The target is a DUF1904 domain-containing protein from Gammaproteobacteria.

Target sequence: MPHLRISGMERQHIMHMSTALIDTLARLVECPRDHFTIELQHTEFIFDDEMDANGYPMVEVLWFARDKLIQDEVATQITDAIRAQLANDDIDIGVRFTPLSQRDYYENGRHF

Starting nanobody, numbered sequentially along the chain: EVQLVESGGGLVQAGGSLRLSCVASGIDLSDYWAAWYRQPPGNERDWVATILLESTGYADSVKGRFTVSRDNAKNTLYLQMNSLEPEDTATYYCWDSKVPIWGQGTLVTVSS

In silico complex, binder last:
């Protein structure tokens, strides 16, 4: 059930990378493709009393955690996918992981 | 020394075809993320196509006309461009997630 929450990116970039990204993540995590969800969050960045043009892509991965080697590779693949969409090598790309607990995560009113 | 060298550009009539090549030296291209970008005269660099293993993605403006491919044995990334339009006029650049540099690009000019 990996859920990718993405902010700081335009919709078309996410759409264009989505198929290839889910393909490689499904192999790495060993999950069926249809367990993945990608959510675009519309956000505004603010700095010094202005709308901030210095915003950057941030991806939050909500998942039942895997070991560190898999996590590192997932972070690399997400970063590379986003970089492939952008023509700007100087922009930061953030990836963070939020582990879900089987006890505390419910789908359709039932936990795992 | 690591280099990316794009080639295959030139002047072509609308409706024509070109195949661009990108050869890496000093580093092996791999089955990691790779992409083609283009920079029209006086404009920003735009994403054209992405490839990861067998998965590909294309900008809407080139979908169905352009095909990205990779031959790891020849250390080469390709872009087959068919049904060229004047709006495809640009300098074309390749990108690979393992190669930390841009090449000089190859100019494609499509005349009506």

Every structure and binding outcome here is computed rather than measured.

## Candidate 1

Q: The binder's Ser97, in CDR3, rests against the target's Asp80. What does S97A do?

A: It is predicted to bind more tightly and becomes the working design. Ala97 keeps the contact, and the binder's Tyr32 now meets Asp80 and hydrogen-bonds to it. Dropping the hydroxyl may let the neighbouring loops settle closer.

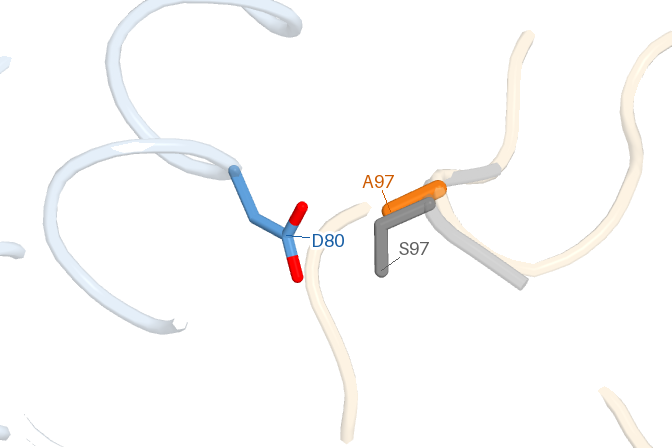
S97A beside target Asp80, with the old side chain gray, the new one orange and target residues blue. Only one of the repeated predictions is pictured each time, with dashes for its possible hydrogen bonds; the description keeps to bonds found in a majority of the models.

## Candidate 2

Q: The binder's Tyr32 (CDR1) hydrogen-bonds to target Asp80, while Leu53 and Tyr58 (CDR2) graze target Arg27 and His16, respectively. How do Y32G, L53Y and Y58T fare together?

A: The candidate ranks far lower, with no reliable placement on the target. Losing the Tyr32 bond may contribute, but the mutations cannot be separated.

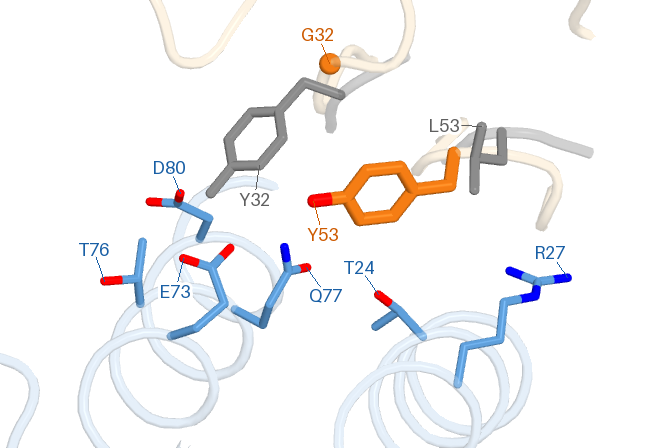
Y32G and L53Y overlaid on the earlier pose, near target Arg27 and Asp80.

## Candidate 3

Q: In CDR1, Trp33 lies against the target's Ala20, Leu21, Asp80 and Ala81 and hydrogen-bonds to its Gln77. Nearby, Tyr32 holds target Asp80 and Ala35 brushes target Ala84. What follows from Y32V, W33L and A35Y?

A: The predicted effect is strongly negative, and the binding mode becomes uncertain. Removing aromatic rings while enlarging position 35 probably spoils the fit against the target's helices.

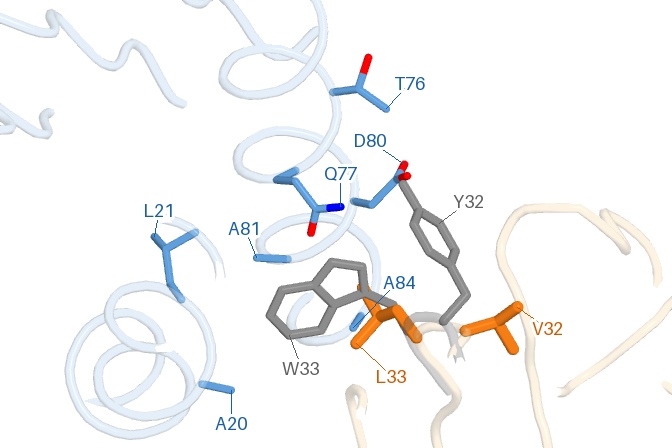
W33L and Y32V overlaid on the earlier pose, near target Ala20, Gln77 and Asp80.

## Candidate 4

Q: Gly57 in CDR2 only just reaches the target's His16. What about G57Q?

A: The ranking is essentially unchanged, so the working design keeps glycine. Gln57 does lean on His16, but the added contact brings no clear predicted gain.

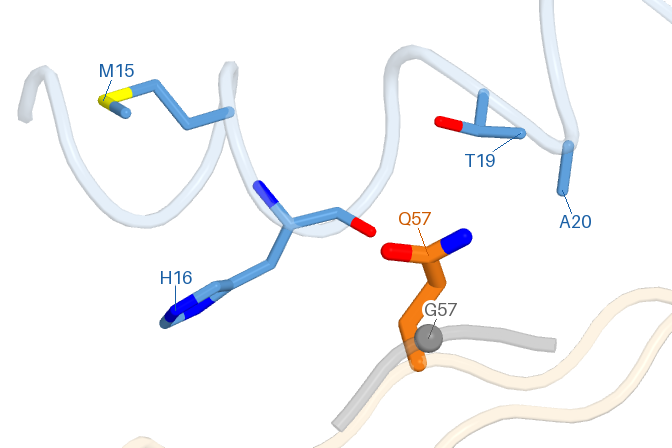
G57Q with target Met15, His16, Thr19 and Ala20.

## Candidate 5

Q: The binder's Ala97 touches the target's acidic Asp80. How does A97K fare?

A: It is a much poorer predicted binder, lacking a dependable pose. Lysine could in principle pair with aspartate, but this spot may have room only for a short side chain.

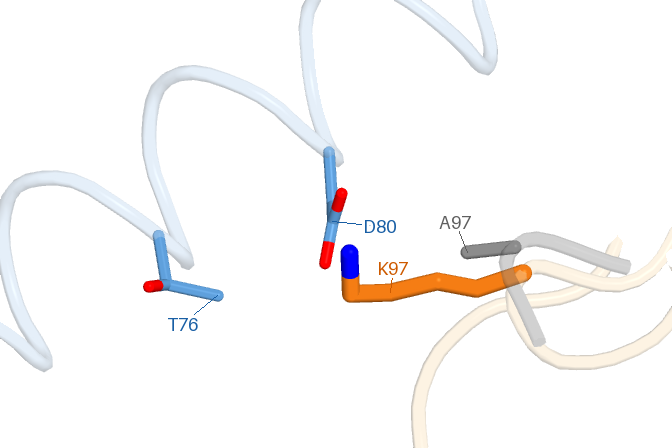
A97K overlaid on the earlier pose, near target Thr76 and Asp80.

## Candidate 6

Q: The binder's Trp33 bridges the target helices around Ala20 and Asp80, whereas Pro100 in CDR3 has no lasting contact. What do W33Y and P100A do?

A: The candidate is predicted to bind far more weakly, and its placement is unclear. Tyrosine may cover too little surface, or losing proline may loosen CDR3.

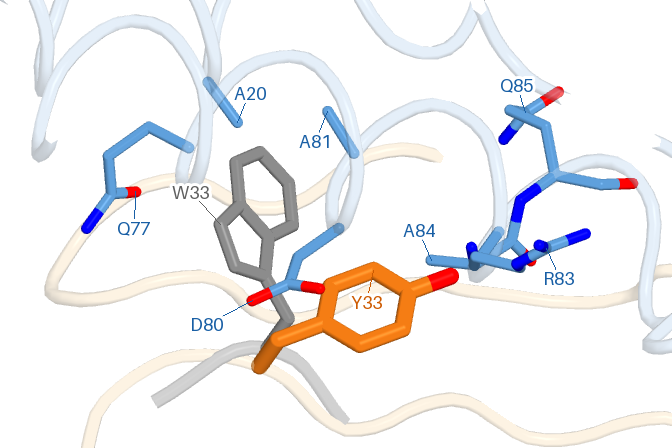
W33Y overlaid on the earlier pose, near target Ala20, Gln77 and Ala84.

## Candidate 7

Q: The binder's Tyr32 bonds to target Asp80, and Leu53 skims target Arg27. What happens with Y32M and L53I?

A: This pair ranks far lower and yields no trustworthy complex. Methionine cannot replace the hydroxyl's bond, though isoleucine's branching could also matter.

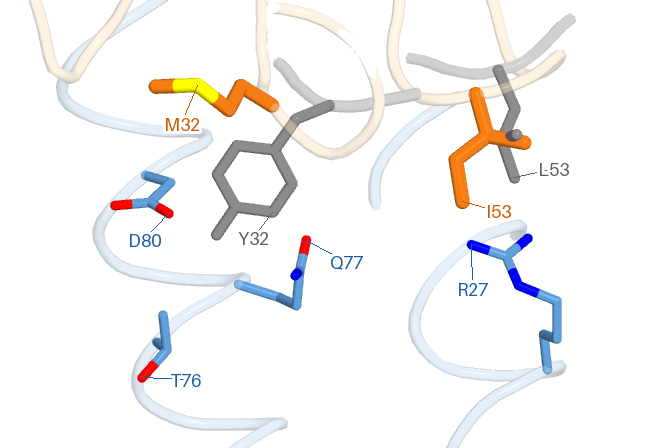
Y32M and L53I with target Arg27, Gln77 and Asp80.

## Candidate 8

Q: What does Y32E do alone, replacing the binder's ring beside target Asp80?

A: The predicted effect is sharply negative, with no convincing pose. Glutamate removes the ring and brings negative charge near an aspartate, so repulsion is a plausible cause.

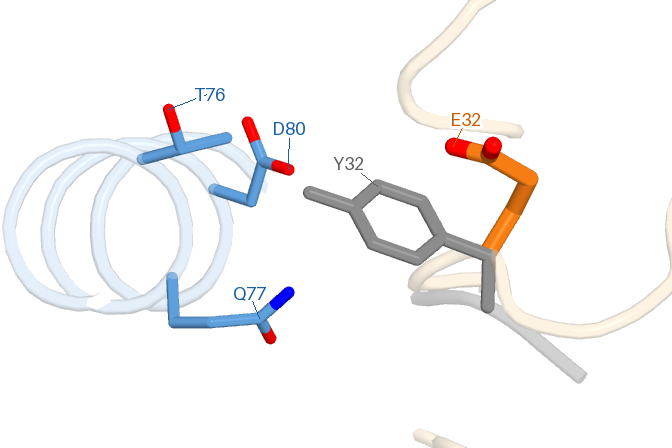
Y32E with target Thr76, Gln77 and Asp80.

## Candidate 9

Q: The binder's Tyr58 makes only glancing contact with target His16. Where does Y58R rank?

A: Far lower, and the nanobody cannot be placed reliably. The faint original contact does not explain so large a drop.

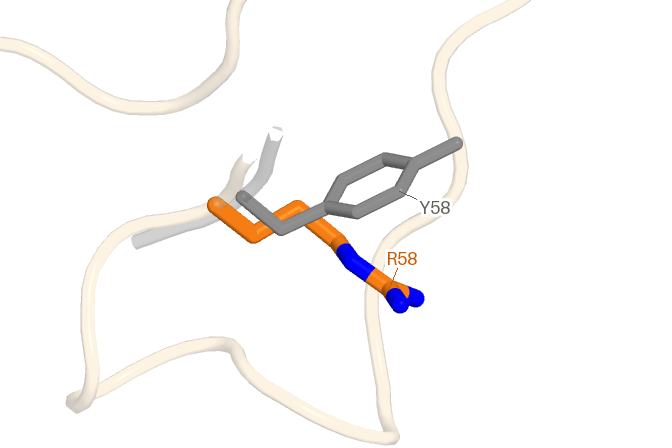
Y58R, with no target residue close enough to draw.

## Candidate 10

Q: The binder's Tyr32 and Trp33 both meet target Asp80, and Trp95 in CDR3 covers target Arg83 and Ala84. What comes of Y32R, W33S and W95Y?

A: A far poorer predicted binder results, without a settled pose. Shrinking both tryptophans probably removes much of the packing surface, although no mutation is isolated.

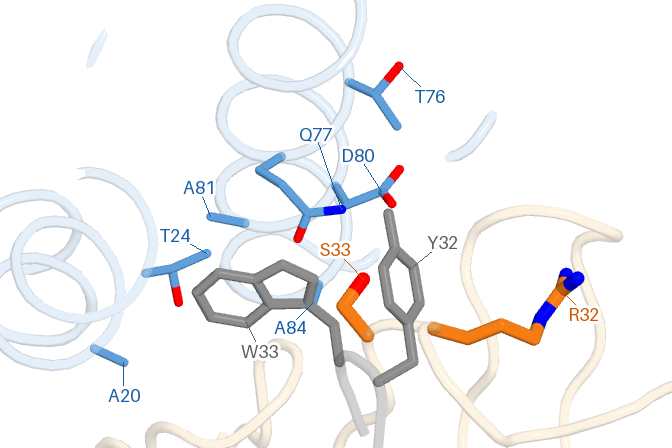
W33S and Y32R with target Ala20, Gln77 and Asp80.

## Candidate 11

Q: The binder's Trp33 covers target Ala20, Leu21 and Ala81 and also touches target Asp80. What does W33K do by itself?

A: Binding is predicted to be much weaker, and no clear arrangement emerges. A flexible, charged chain seems a poor substitute for a broad ring on this partly nonpolar patch.

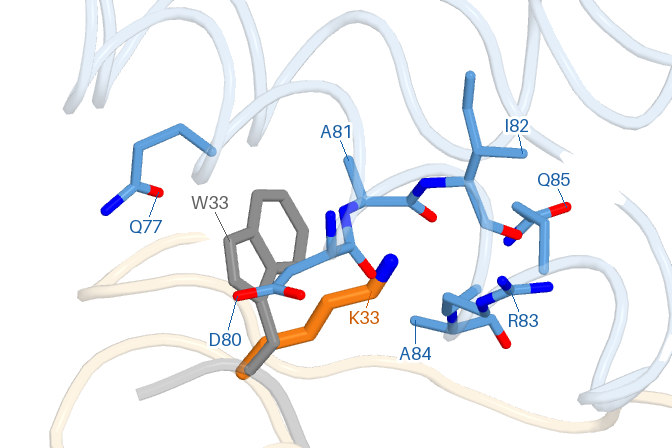
W33K overlaid on the earlier pose, near target Gln77, Asp80 and Ala81.

## Candidate 12

Q: The binder's Ala35 lightly touches target Ala84. How about A35M?

A: It ranks far lower, leaving the pose in doubt. Methionine may crowd the interface or the nanobody's own side chains, as tyrosine may have in candidate 3.

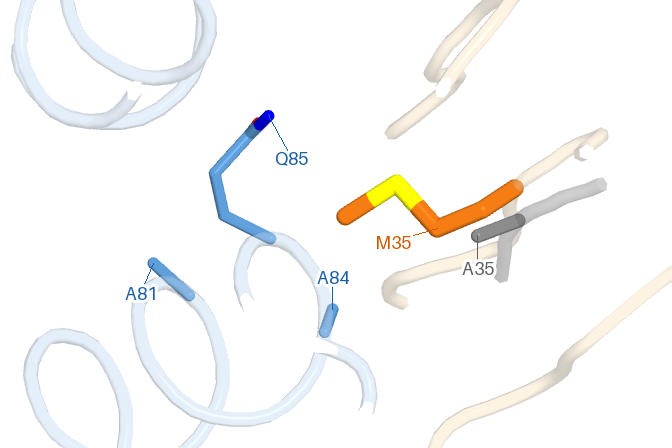
A35M with target Ala81, Ala84 and Gln85.

## Candidate 13

Q: The binder's Tyr32 and Ala97 contact target Asp80, and Tyr58 grazes target His16. What is the effect of Y32F, Y58R and A97N?

A: The predicted effect is strongly negative, with no reliable complex. Y58R causes a large drop alone, so this says little about the other mutations.

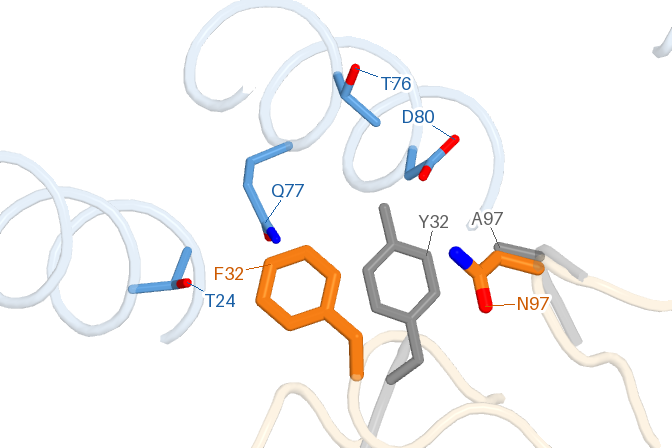
Y32F and A97N overlaid on the earlier pose, near target Gln77 and Asp80.

## Candidate 14

Q: The binder's Trp33 bonds to target Gln77 and, like Ala97, touches target Asp80. What if W33Y accompanies A97S?

A: The candidate is a much poorer predicted binder of uncertain placement. Serine undoes the first gain, but the starting design forms an interface with it, so suspicion falls mainly on W33Y.

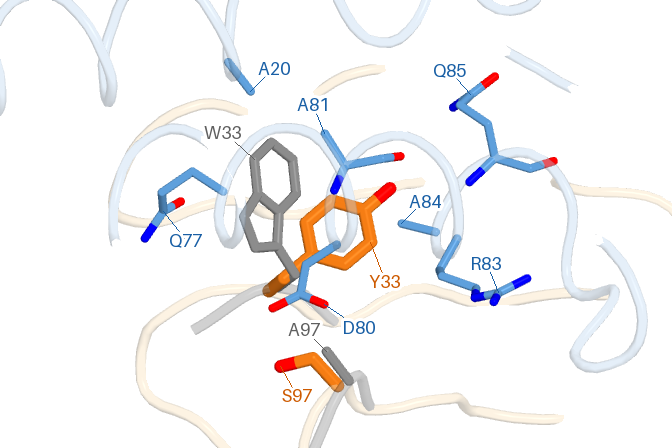
W33Y and A97S overlaid on the earlier pose, near target Ala20, Gln77 and Asp80.

## Candidate 15

Q: Leu52 in CDR2 sits against the target's Thr24. What does L52P do?

A: It ranks far lower and finds no dependable pose. Proline restricts the backbone and lacks an amide hydrogen, so it may distort CDR2.

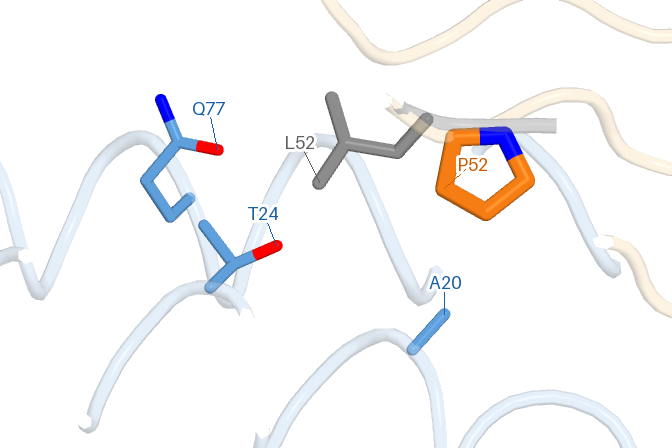
L52P with target Ala20, Thr24 and Gln77.

## Candidate 16

Q: What does L52H do at that same contact with target Thr24?

A: It is a better predicted binder and becomes the working design. His52 still touches Thr24 and hydrogen-bonds to both it and target Gln77, while the binder's Trp33 gains contact with target Ala84. A polar ring apparently suits these polar neighbours better than leucine does.

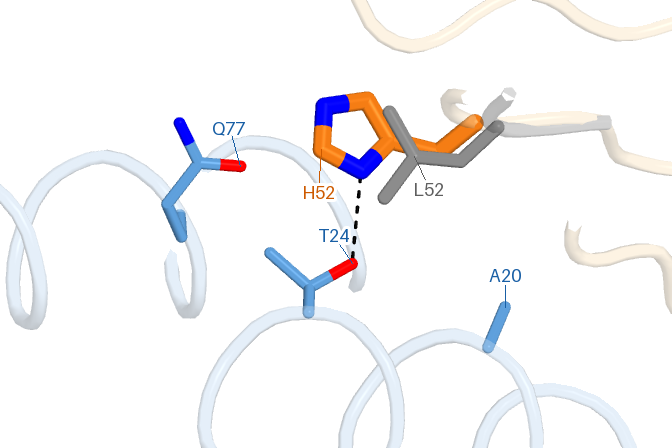
L52H with target Ala20, Thr24 and Gln77.

## Candidate 17

Q: The binder's Asp31 has no stable contact, His52 bonds to target Thr24 and Gln77, and Ser55 touches target Ala20 and Asp23, bonding to the latter. How do D31N, H52F and S55T fare?

A: The candidate is predicted to bind far more weakly. Asn31 stays unengaged, and Thr55 keeps the Asp23 bond while touching target Thr19 and Ala20. Phe52 meets Thr24 but loses histidine's hydrogen bonds, the likeliest cause.

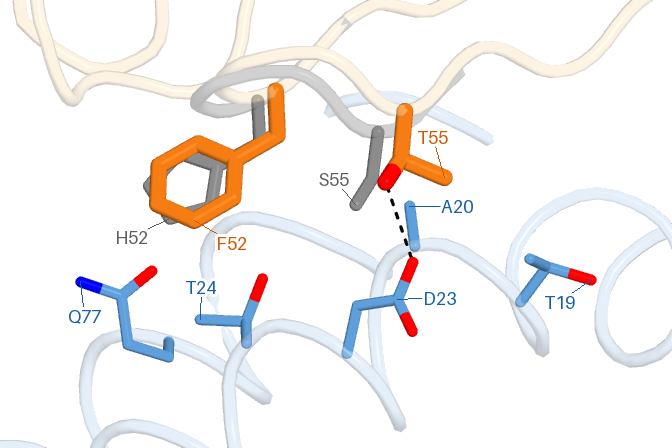
S55T and H52F with target Thr19, Asp23, Thr24 and Gln77.

## Candidate 18

Q: In CDR3, Lys98 has no persistent contact and Pro100 skims the target's Asp89. What do K98R and P100R bring?

A: The predicted effect is positive, and both enter the working design. Arg98 forms a salt bridge with target Asp80. Arg100 lies against target Asp89 and Arg83, despite sharing the latter's charge.

The binder's Trp95 gains a hydrogen bond to the Arg83 backbone and contact with target Ala87. Its Ala97 also reaches Arg83, while Trp33 leaves target Ala84. The salt bridge may drive the gain, but neither mutation is tested alone.

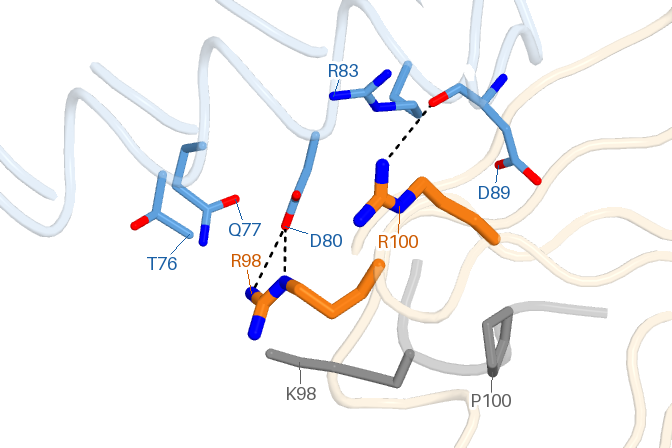
P100R and K98R with target Asp80, Arg83 and Asp89.

## Candidate 19

Q: The binder's Leu29 and, by now, Tyr32 lack steady contacts, while Ser55 touches target Ala20 and bonds to target Asp23. What follows from L29I, Y32H and S55T?

A: The candidate ranks higher, and all three are kept. Ile29 and His32 make no lasting contact. Thr55 retains the Asp23 bond and adds target Thr19, perhaps through its extra methyl group. Elsewhere, the binder's Arg45 gains a backbone hydrogen bond with target Asn88, and Arg100 stops resting on target Asp89. The credit cannot be divided, but S55T's presence here strengthens the case against H52F in candidate 17.

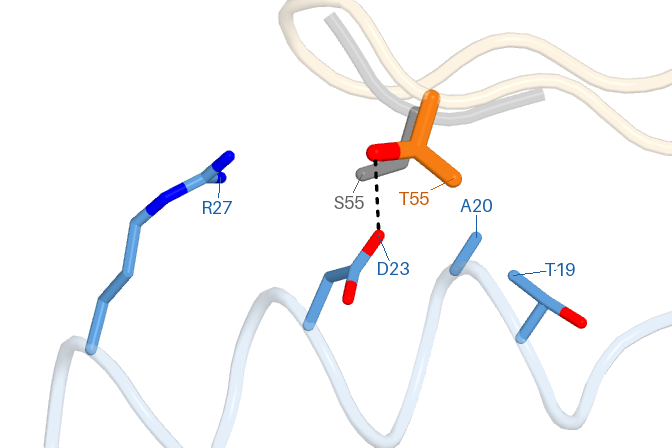
S55T with target Thr19, Ala20, Asp23 and Arg27.

## What the predictions favor

Candidate 19 is the best overall and ranks far above the start, carrying L29I, Y32H, L52H, S55T, S97A, K98R and P100R.

Final sequence: EVQLVESGGGLVQAGGSLRLSCVASGIDISDHWAAWYRQPPGNERDWVATIHLETTGYADSVKGRFTVSRDNAKNTLYLQMNSLEPEDTATYYCWDARVRIWGQGTLVTVSS

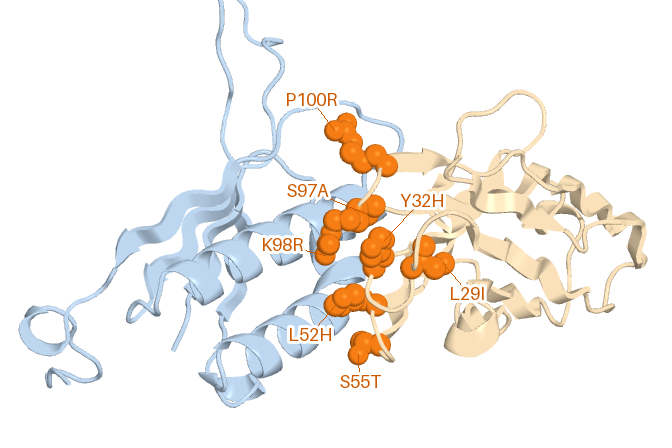
The final complex, with the target pale blue, the binder pale orange and side chains that differ from the start as orange spheres.

Against the target's helices, the predictions favor tryptophan at binder position 33, covering nonpolar surface and bonding to target Gln77. Around it they favor a hydrogen-bonding histidine at 52 for target Thr24 and Gln77, a small hydroxyl side chain at 55 for target Asp23, and alanine at 97. Arginines at 98 and 100 are favored as a pair, forming salt bridges with target Asp80 and Asp90 in the confidently modelled final complex.

The binder's Trp95 and framework residues Tyr37, Arg45, Trp47 and Trp102 hold the target stretch from Arg83 to Asn88 through aromatic packing and backbone hydrogen bonds, though none is tested alone.

The predictions argue against replacing Trp33, adding bulk at binder positions 35 or 97, or placing proline at 52, glutamate at 32 or arginine at 58. Near the target's Asp80, positive charge appears useful only where it fits: arginine at 98 is accommodated, while lysine at 33 or 97 ranks far lower.